The target is a protein from Myxococcia that contains an N-terminal domain of the thiol:disulfide interchange protein DsbD. The site is an exposed beta strand, together with the turn leading into it and the sheet surface beside it.

Target sequence: MKPTLFTIGALIAWSWACQPATAGMTVLKSDDNFKAQAGAEPNDKNPLEGKLVIRLEGSGGWKVSPEAPLVIDLSPPEGLSLAKTKLKNTDKDDPKSGAPSLAVSYTAKAKGRYPVKLKFDVVLCTEKMCQKKRFESEFPLDAG

The starting design, a minibinder of 63 residues: MINFDNYTYDKELLKQFIEFLIEKGLWDKVKARMKELEKESPMAGFDFFMMLYEIFKEYKESQ

Predicted structure:
């Protein structure tokens, strides 16, 4: 008589959506209450052009302050032009957001990798406390 | 000393400082100076204001 059939059950549950970075984004800074990320969104019709997107977010009860000054200074290398080199609160996608996104148009002269230097001044707040952060980072922008 | 690279402050005490400046008739002068400093650097106005706030904190602690 044939032996007992074993049921092989694989319960595969990717039930944790833990994403340290958004797809196509590079983490520029990550600490216990803050993350900054950057990415390029090329123009479909001309890949030498696109948008440099910067996303800022707080964690652990901290949020990017909608009221305090925000400054991002951008220093592109030769061969890459940015529509502006200084981003402020008026450049946010949502002025009231505690996790804002900012964007600036770029144009590259040729296909290549363009290291963009960034300098940040950001204020994060809870209900009672605020913290100003100042840091520098670099984003390798691939154009073309 | 103030480390503007990583600096924490209390929101309510900062509001009290602004109220103090208003009461003394100084708020408009401080804002004008902040605006002038911002021509040189976008954060210079905020950094100047926070230095004044630290002096206020020391004064208040001495009371």
């Amino acid at each position: 008589m044939k032996p007992t059939l074993f049921t092989i059950g694989a319960l595969i549950a990717w039930s944790w959506a833990c994403q340290p970075a958004t797809a196509g984004m590079t983490v520029l800074k990550s600490d216990d209450n803050f993350k900054a990320q950057a990415g390029a969104e090329p123009n479909d019709k001309n890949p030498l052009e696109g948008k440099l997107v910067i996303r800022l977010e707080g964690s652990g009860g901290w949020k990017v302050s909608p009221e305090a000054p925000l400054v991002i200074d951008l220093s592109p290398p030769e061969g890459l032009s940015l529509a502006k080199t200084k981003l402020k609160n008026t450049d946010k996608d949502d002025p009231k957001s505690g996790a804002p996104s900012l964007a600036v148009s770029y144009t590259a002269k040729a296909k290549g990798r363009y290291p963009v230097k960034l300098k940040f001044d950001v204020v994060l707040c809870t209900e009672k406390m605020c913290q100003k952060k100042r840091f520098e980072s670099e984003f390798p922008l691939d154009a073309g | 000393m103030i480390n503007f690279d990583n600096y924490t402050y209390d929101k309510e005490l900062l509001k009290q400082f602004i109220e103090f400046l208003i009461e003394k008739g100084l708020w408009d002068k401080v804002k004008a100076r902040m605006k002038e400093l911002e021509k040189e650097s976008p954060m210079a106005g905020f950094d100047f204001f926070m230095m004044l706030y630290e002096i206020f904190k020391e004064y208040k602690e001495s009371q």

All structures and binding effects described here, however believable, are computed rather than measured.

The binder lays its strand alongside the target's, with backbone hydrogen bonds joining its Asp5, Tyr7, Tyr9 and Lys11 to target Arg134, Lys132, Cys130 and Lys128, respectively. Binder Pro42, Met43 and Phe46 cover the adjoining surface around target Pro69 and Val71, while binder Asp47 forms salt bridges with target Lys132 and Arg134. Each candidate is made by swapping residues in the parent, the best design so far.

What does p.Thr8Val, in the binder's strand, do? Predicted affinity stays about level, and the parent is kept. Threonine hydrogen-bonds to target Gln131, whereas valine, similar in shape but without the hydroxyl, simply rests against it. That hydrogen bond seems to be worth little, as is common where water can take a partner's place.

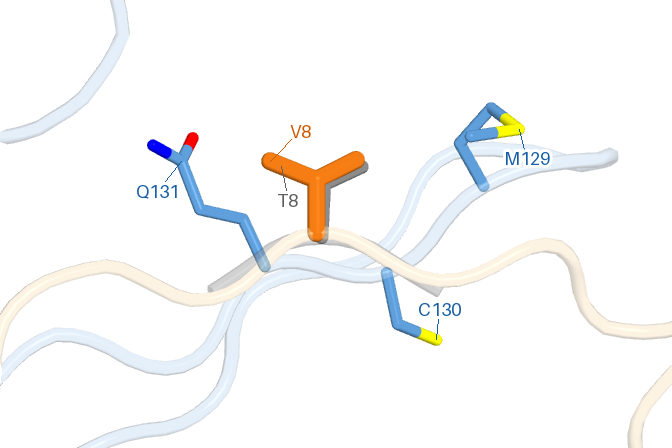
The p.Thr8Val swap, with the old side chain in gray, the new one in orange, and target Met129, Cys130 and Gln131 in blue. Only one of the repeated predictions is pictured each time, with dashes for its possible hydrogen bonds; the text counts only contacts that most of the models share.

How does p.Pro42Leu fare, in the loop before the binder's third helix? This candidate is a far poorer predicted binder. Proline sits against target Val71 and Lys86, but with leucine the binder cannot be placed reliably. Both residues are nonpolar, so it may be proline's compact ring and restrained backbone that suit this spot.

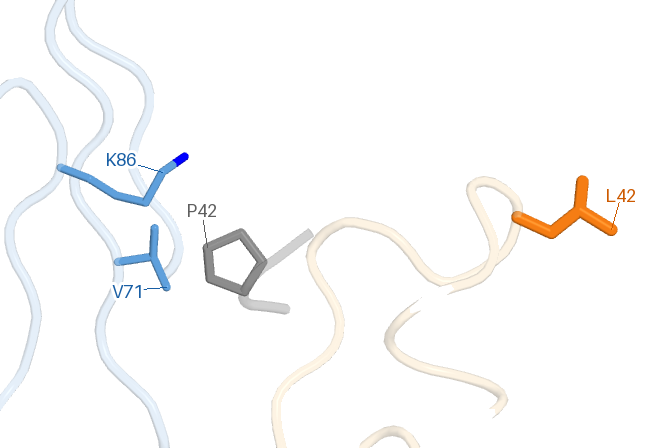
The p.Pro42Leu swap, overlaid on the parent's pose near target Val71 and Lys86.

What follows when p.Asn6Ala shortens a side chain in the binder's strand? Predicted affinity rises sharply, and this candidate becomes the parent. Asparagine's hydrogen bond to target Gln131 goes, and alanine only grazes Lys132. Nearby, binder Phe4 gains a backbone hydrogen bond to target Lys132, binder Tyr7 settles against that same lysine, and binder Asp5 gains a salt bridge to target Arg134. Meanwhile, binder Thr8 and Phe46 lose their respective hydrogen bond to Gln131 and contact with Lys132. The benefit may come from a resettled strand more than from anything alanine touches.

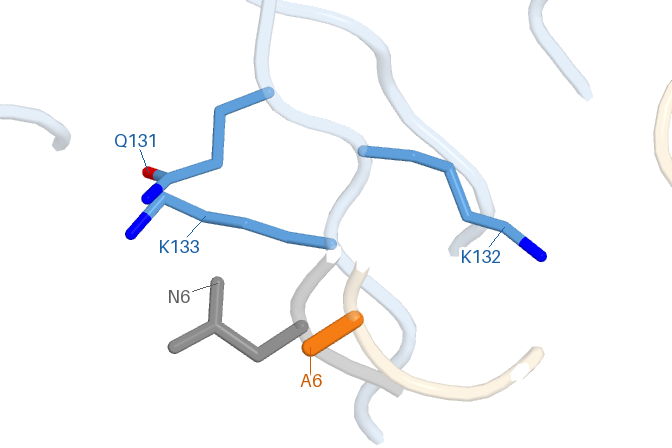
The p.Asn6Ala swap beside target Gln131, Lys132 and Lys133.

How do the neighboring strand swaps p.Tyr9Gln/p.Asp10Tyr work together? The calculation strongly disfavors them. In the parent, Tyr9 lies against target Val123 and Cys130, and Asp10 against target Met129; the candidate has no dependable placement. Trading an aromatic ring for a polar amide could uncover a nonpolar patch, though this pair alone cannot show which swap is responsible.

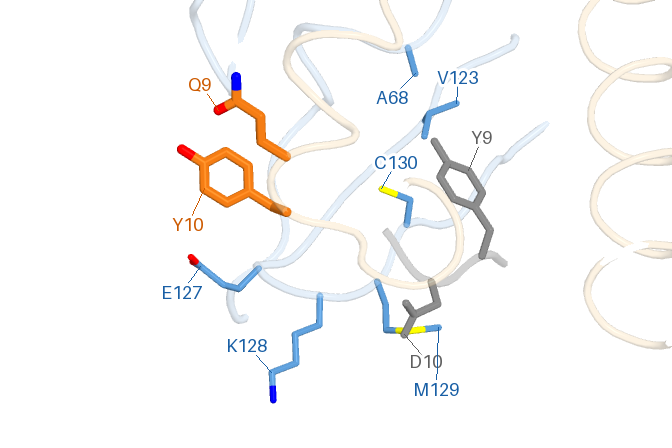
The p.Tyr9Gln/p.Asp10Tyr swaps on the parent's pose, with target residues including Val123, Met129 and Cys130.

What about p.Lys11Ile, in the binder's first helix? It is predicted to be very harmful. Lysine hydrogen-bonds to the backbone of target Thr126, pairs its own backbone with Lys128, and stretches along Lys128, Met129 and Cys130. With isoleucine, no convincing complex emerges. A shorter, branched side chain with no polar tip probably cannot follow the target's turn in the same way.

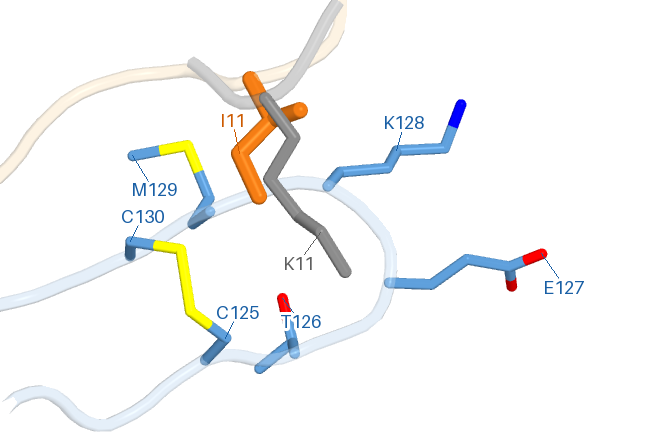
The p.Lys11Ile swap beside the target segment from Cys125 to Cys130.

Does enlarging a ring in the binder's third helix, with p.Phe46Trp, change anything? Predicted affinity falls steeply. Phenylalanine rests on target Pro69, a familiar pairing of an aromatic face with a proline ring. The tryptophan candidate's position on the target is uncertain, so crowding by the larger ring is only a possible explanation.

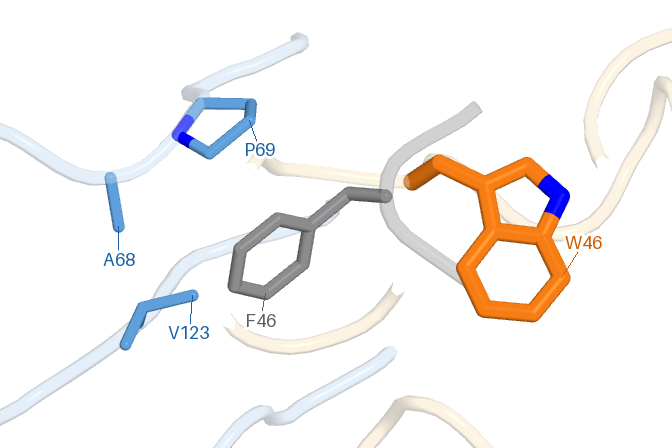
The p.Phe46Trp swap, superimposed on the parent's pose by target Ala68, Pro69 and Val123.

What comes of p.Asp5Glu, in the loop ahead of the binder's strand? The swap is predicted to be harmless but no real help, and it is not kept. Glutamate retains the backbone hydrogen bond and packing with target Arg134, while aspartate's salt bridge disappears. This suggests that the charge pair adds little here.

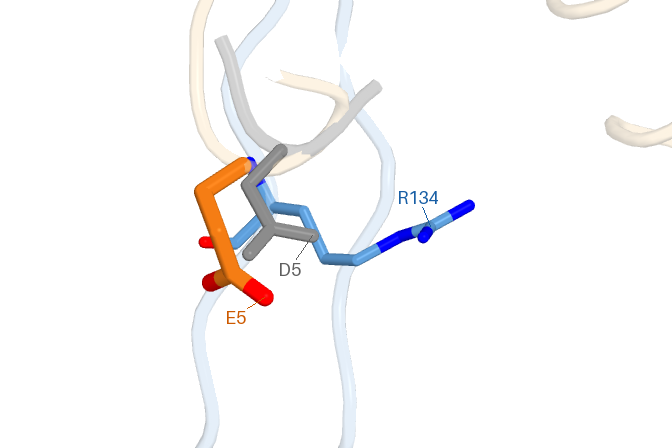
The p.Asp5Glu swap next to target Arg134.

How does the binder's strand respond to p.Tyr9Ile? The result is a much poorer predicted binder. Isoleucine keeps the backbone bond and packing with target Cys130 but does not reach Val123 as tyrosine does. Binder Asp10 also loses touch with target Met129, and binder Lys11 with target Cys130. Although binder Phe46 now meets Val123, that appears not to compensate. Being hydrophobic and suited to a strand is apparently not enough without tyrosine's reach.

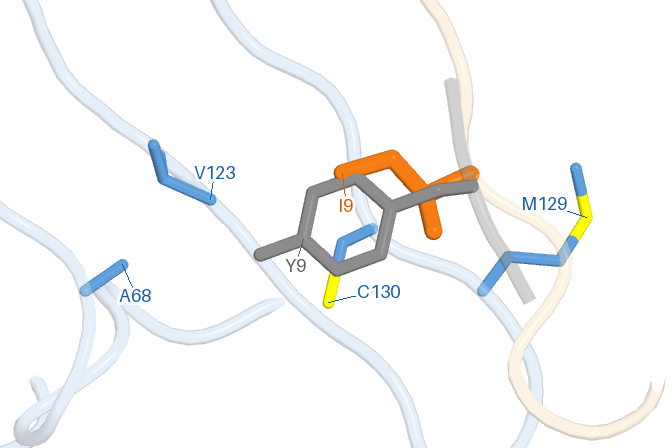
The p.Tyr9Ile swap among target Ala68, Val123, Met129 and Cys130.

What if p.Phe46Glu puts an acid in the binder's third helix? This is heavily disfavored by the calculation. The ring that covers target Pro69 is gone, and no trustworthy arrangement of the chains is found. The site has several basic residues, but this corner is nonpolar and would probably repay a carboxylate poorly for shedding its water.

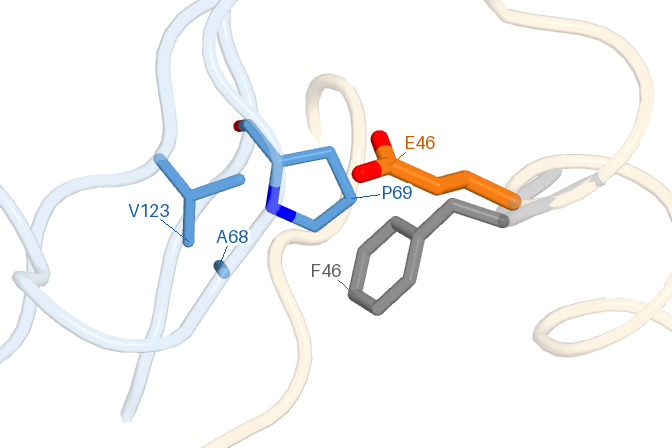
The p.Phe46Glu swap, set on the parent's pose with target Ala68, Pro69 and Val123.

What is the effect of p.Tyr7Gly, in the middle of the binder's strand? There is a large fall in predicted affinity. Glycine preserves the backbone bond with target Lys132 but has no ring to lay against it. Binder Phe4 loses its bond to that lysine, and binder Asp5 its backbone bond and salt bridge with target Arg134. New contacts from binder Thr8 and Phe46 to target Met129 and Val123, respectively, do not offset this. Glycine's flexibility plausibly lets the start of the strand fray.

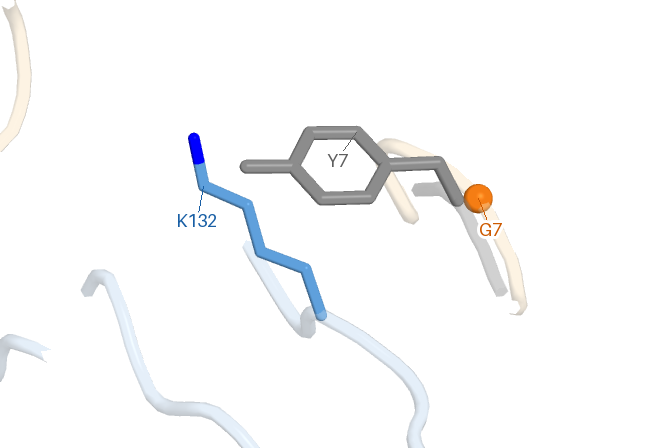
The p.Tyr7Gly swap opposite target Lys132.

Where does p.Phe4Leu, in the binder's opening loop, lead? It gives a better predicted binder, which becomes the parent. Leucine makes the same backbone hydrogen bond to target Lys132 as phenylalanine, so the contacts do not explain why the smaller, aliphatic side chain is preferred.

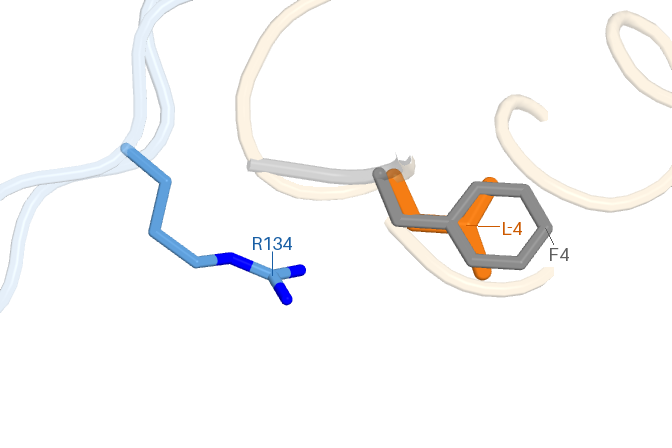
The p.Phe4Leu swap near target Arg134.

Does the charge introduced by p.Gln16Glu matter in the binder's first helix? The calculation is largely indifferent, and the parent stands. Neither the amide nor the similarly sized acid makes lasting contact with the target, which fits a position outside the interface.

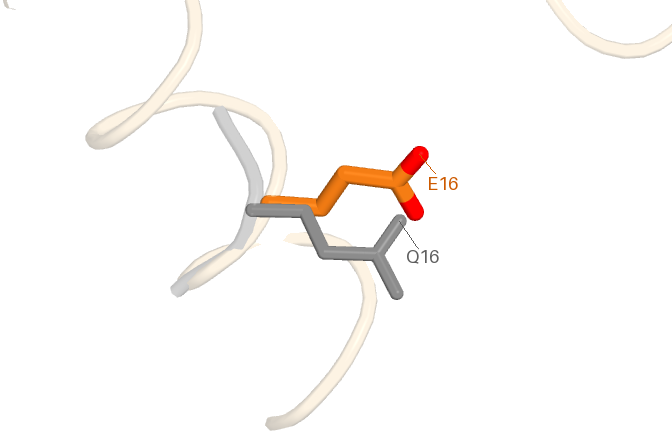
The p.Gln16Glu swap, with no target residue near enough to be drawn.

What happens when p.Lys11Gly removes a side chain from that helix? Predicted affinity drops a long way. In this parent, lysine lies against target Cys125, Glu127, Lys128 and Cys130 and bonds to the backbones of Thr126 and Lys128. The glycine candidate cannot be positioned with any assurance. Since isoleucine also fares badly, the likely problem is the loss of lysine's length and polar end, beyond any awkward bulk in its replacement.

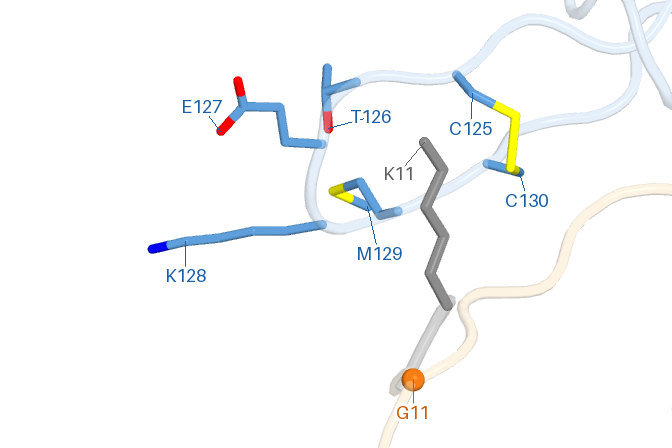
The p.Lys11Gly swap facing target Cys125 through Cys130.

How does p.Ala6Asn/p.Lys29Glu turn out, restoring the strand's asparagine while reversing a charge in the binder's second helix? The pair is predicted to be helpful, and both swaps are carried forward. Asparagine regains its hydrogen bond to target Gln131 in place of alanine's glancing contact with Lys132. Binder position 29 has no persistent target contact with either residue. Added negative charge might suit the lysine-rich site from a distance, but neither swap can be credited alone, especially as removing this asparagine is strongly favored in the starting design.

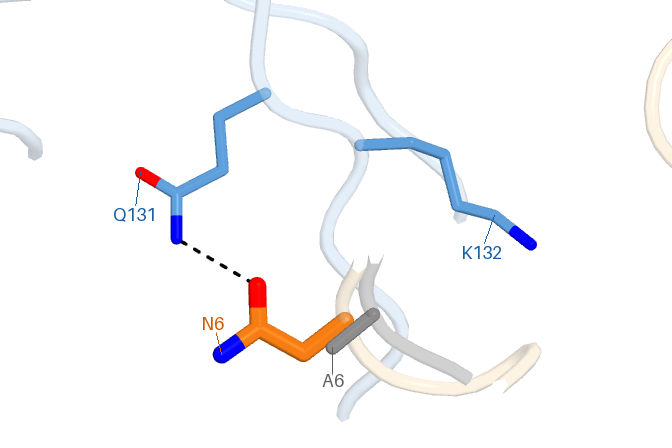
The p.Ala6Asn swap alongside target Gln131 and Lys132.

What does p.Asp10Pro/p.Lys11Leu do where the binder's strand meets its first helix? It makes a far poorer predicted binder. Proline touches target Met129 as aspartate does, and leucine keeps the backbone bond with target Lys128 and the packing on Lys128 and Cys130. However, the hydrogen bond to target Thr126 and the contacts with Cys125 and Glu127 vanish, and binder Tyr9 parts from target Val123. This agrees with the other replacements of Lys11, although proline's backbone constraint may share the blame.

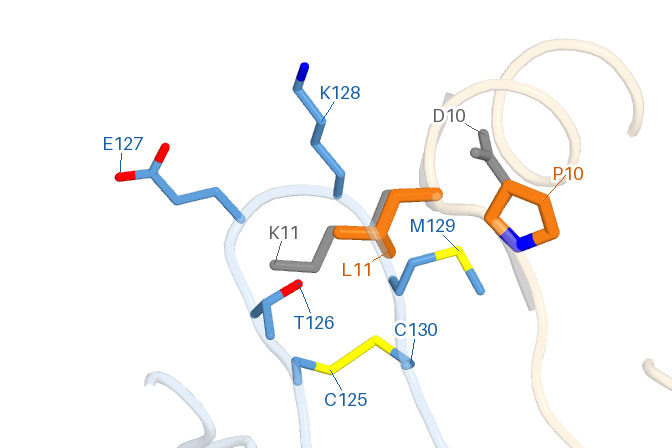
The p.Asp10Pro/p.Lys11Leu swaps along target Cys125 to Cys130.

And p.Asp10Ser, at the end of the binder's strand? Predicted affinity hardly moves, so the parent remains. Aspartate leans on target Met129, while the smaller serine only brushes Lys128 and Met129. Neither the charge nor the fuller contact seems essential at this position.

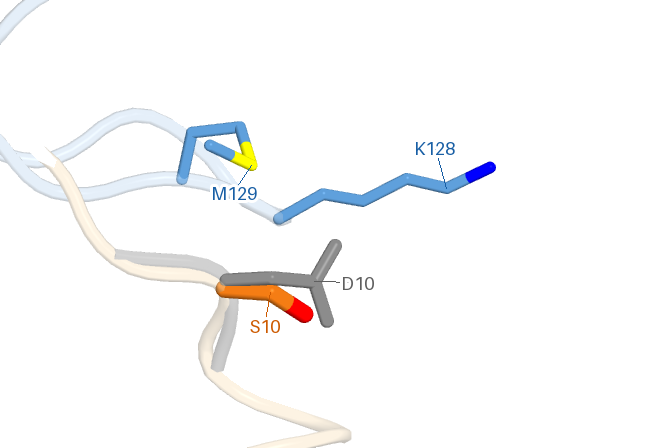
The p.Asp10Ser swap close to target Lys128 and Met129.

What does the calculation make of p.Met43Ile, in the binder's third helix? It favors neither version clearly, and methionine stays. Isoleucine meets the same target residues, Pro69, Asp121 and Lys132. A branched hydrophobic side chain of similar size can apparently fill this space as well as a flexible one.

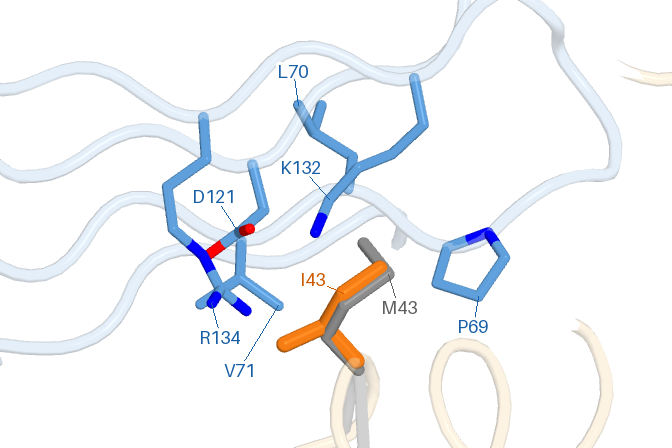
The p.Met43Ile swap amid target residues including Pro69, Val71, Asp121 and Lys132.

How does p.Phe46Ile fare, a turn farther along that helix? The swap is predicted to be severely harmful. Isoleucine still touches target Pro69, but binder Thr8 no longer rests against target Gln131, nor binder Tyr9 against target Val123. Taken with tryptophan and glutamate, this suggests that phenylalanine's particular size and flat face help seat the helix and strand together.

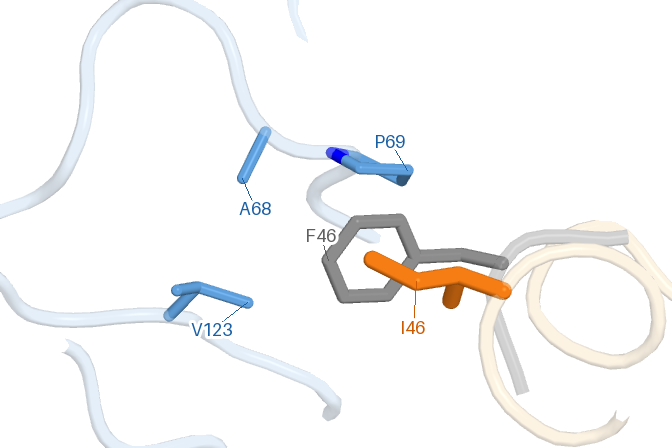
The p.Phe46Ile swap beside target Ala68, Pro69 and Val123.

The best design overall is p.Phe4Leu/p.Lys29Glu relative to the start, position 6 having returned to asparagine. It is a far better predicted binder than the starting design, and its interface is modelled with confidence.

Its sequence: MINLDNYTYDKELLKQFIEFLIEKGLWDEVKARMKELEKESPMAGFDFFMMLYEIFKEYKESQ

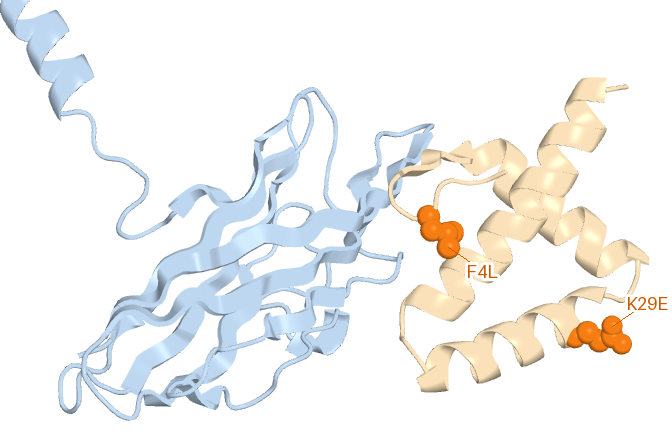
The whole final complex, with the target in pale blue, the binder in pale orange, and the side chains changed by p.Phe4Leu/p.Lys29Glu as orange spheres.

Against this target, the predictions favor a binder that pairs its backbone with the stretch from Lys128 to Arg134 and supports that pairing with well-fitted side chains. On the binder, these are Tyr7 lying against target Lys132, Tyr9 reaching target Val123 and Cys130, and the long, polar-tipped Lys11 following the target's turn to the backbone of Thr126. Beside the strand, they favor a compact proline at binder position 42, a medium hydrophobic residue such as methionine or isoleucine at 43, and phenylalanine at 46 over target Pro69. Binder Asp47 pairs with target Lys132 and Arg134 in both the starting and final models, though no swap tests its importance.

Leucine is preferred to phenylalanine at binder position 4, for reasons the contacts leave open, and Glu29 is supported only in company with Asn6. Positions 5, 8, 10 and 16 tolerate the modest swaps tried. What the predictions advise against is stripping the rings from binder positions 7 and 9, replacing Lys11 with glycine or an aliphatic residue, exchanging Pro42 for leucine, or making position 46 larger, acidic or branched.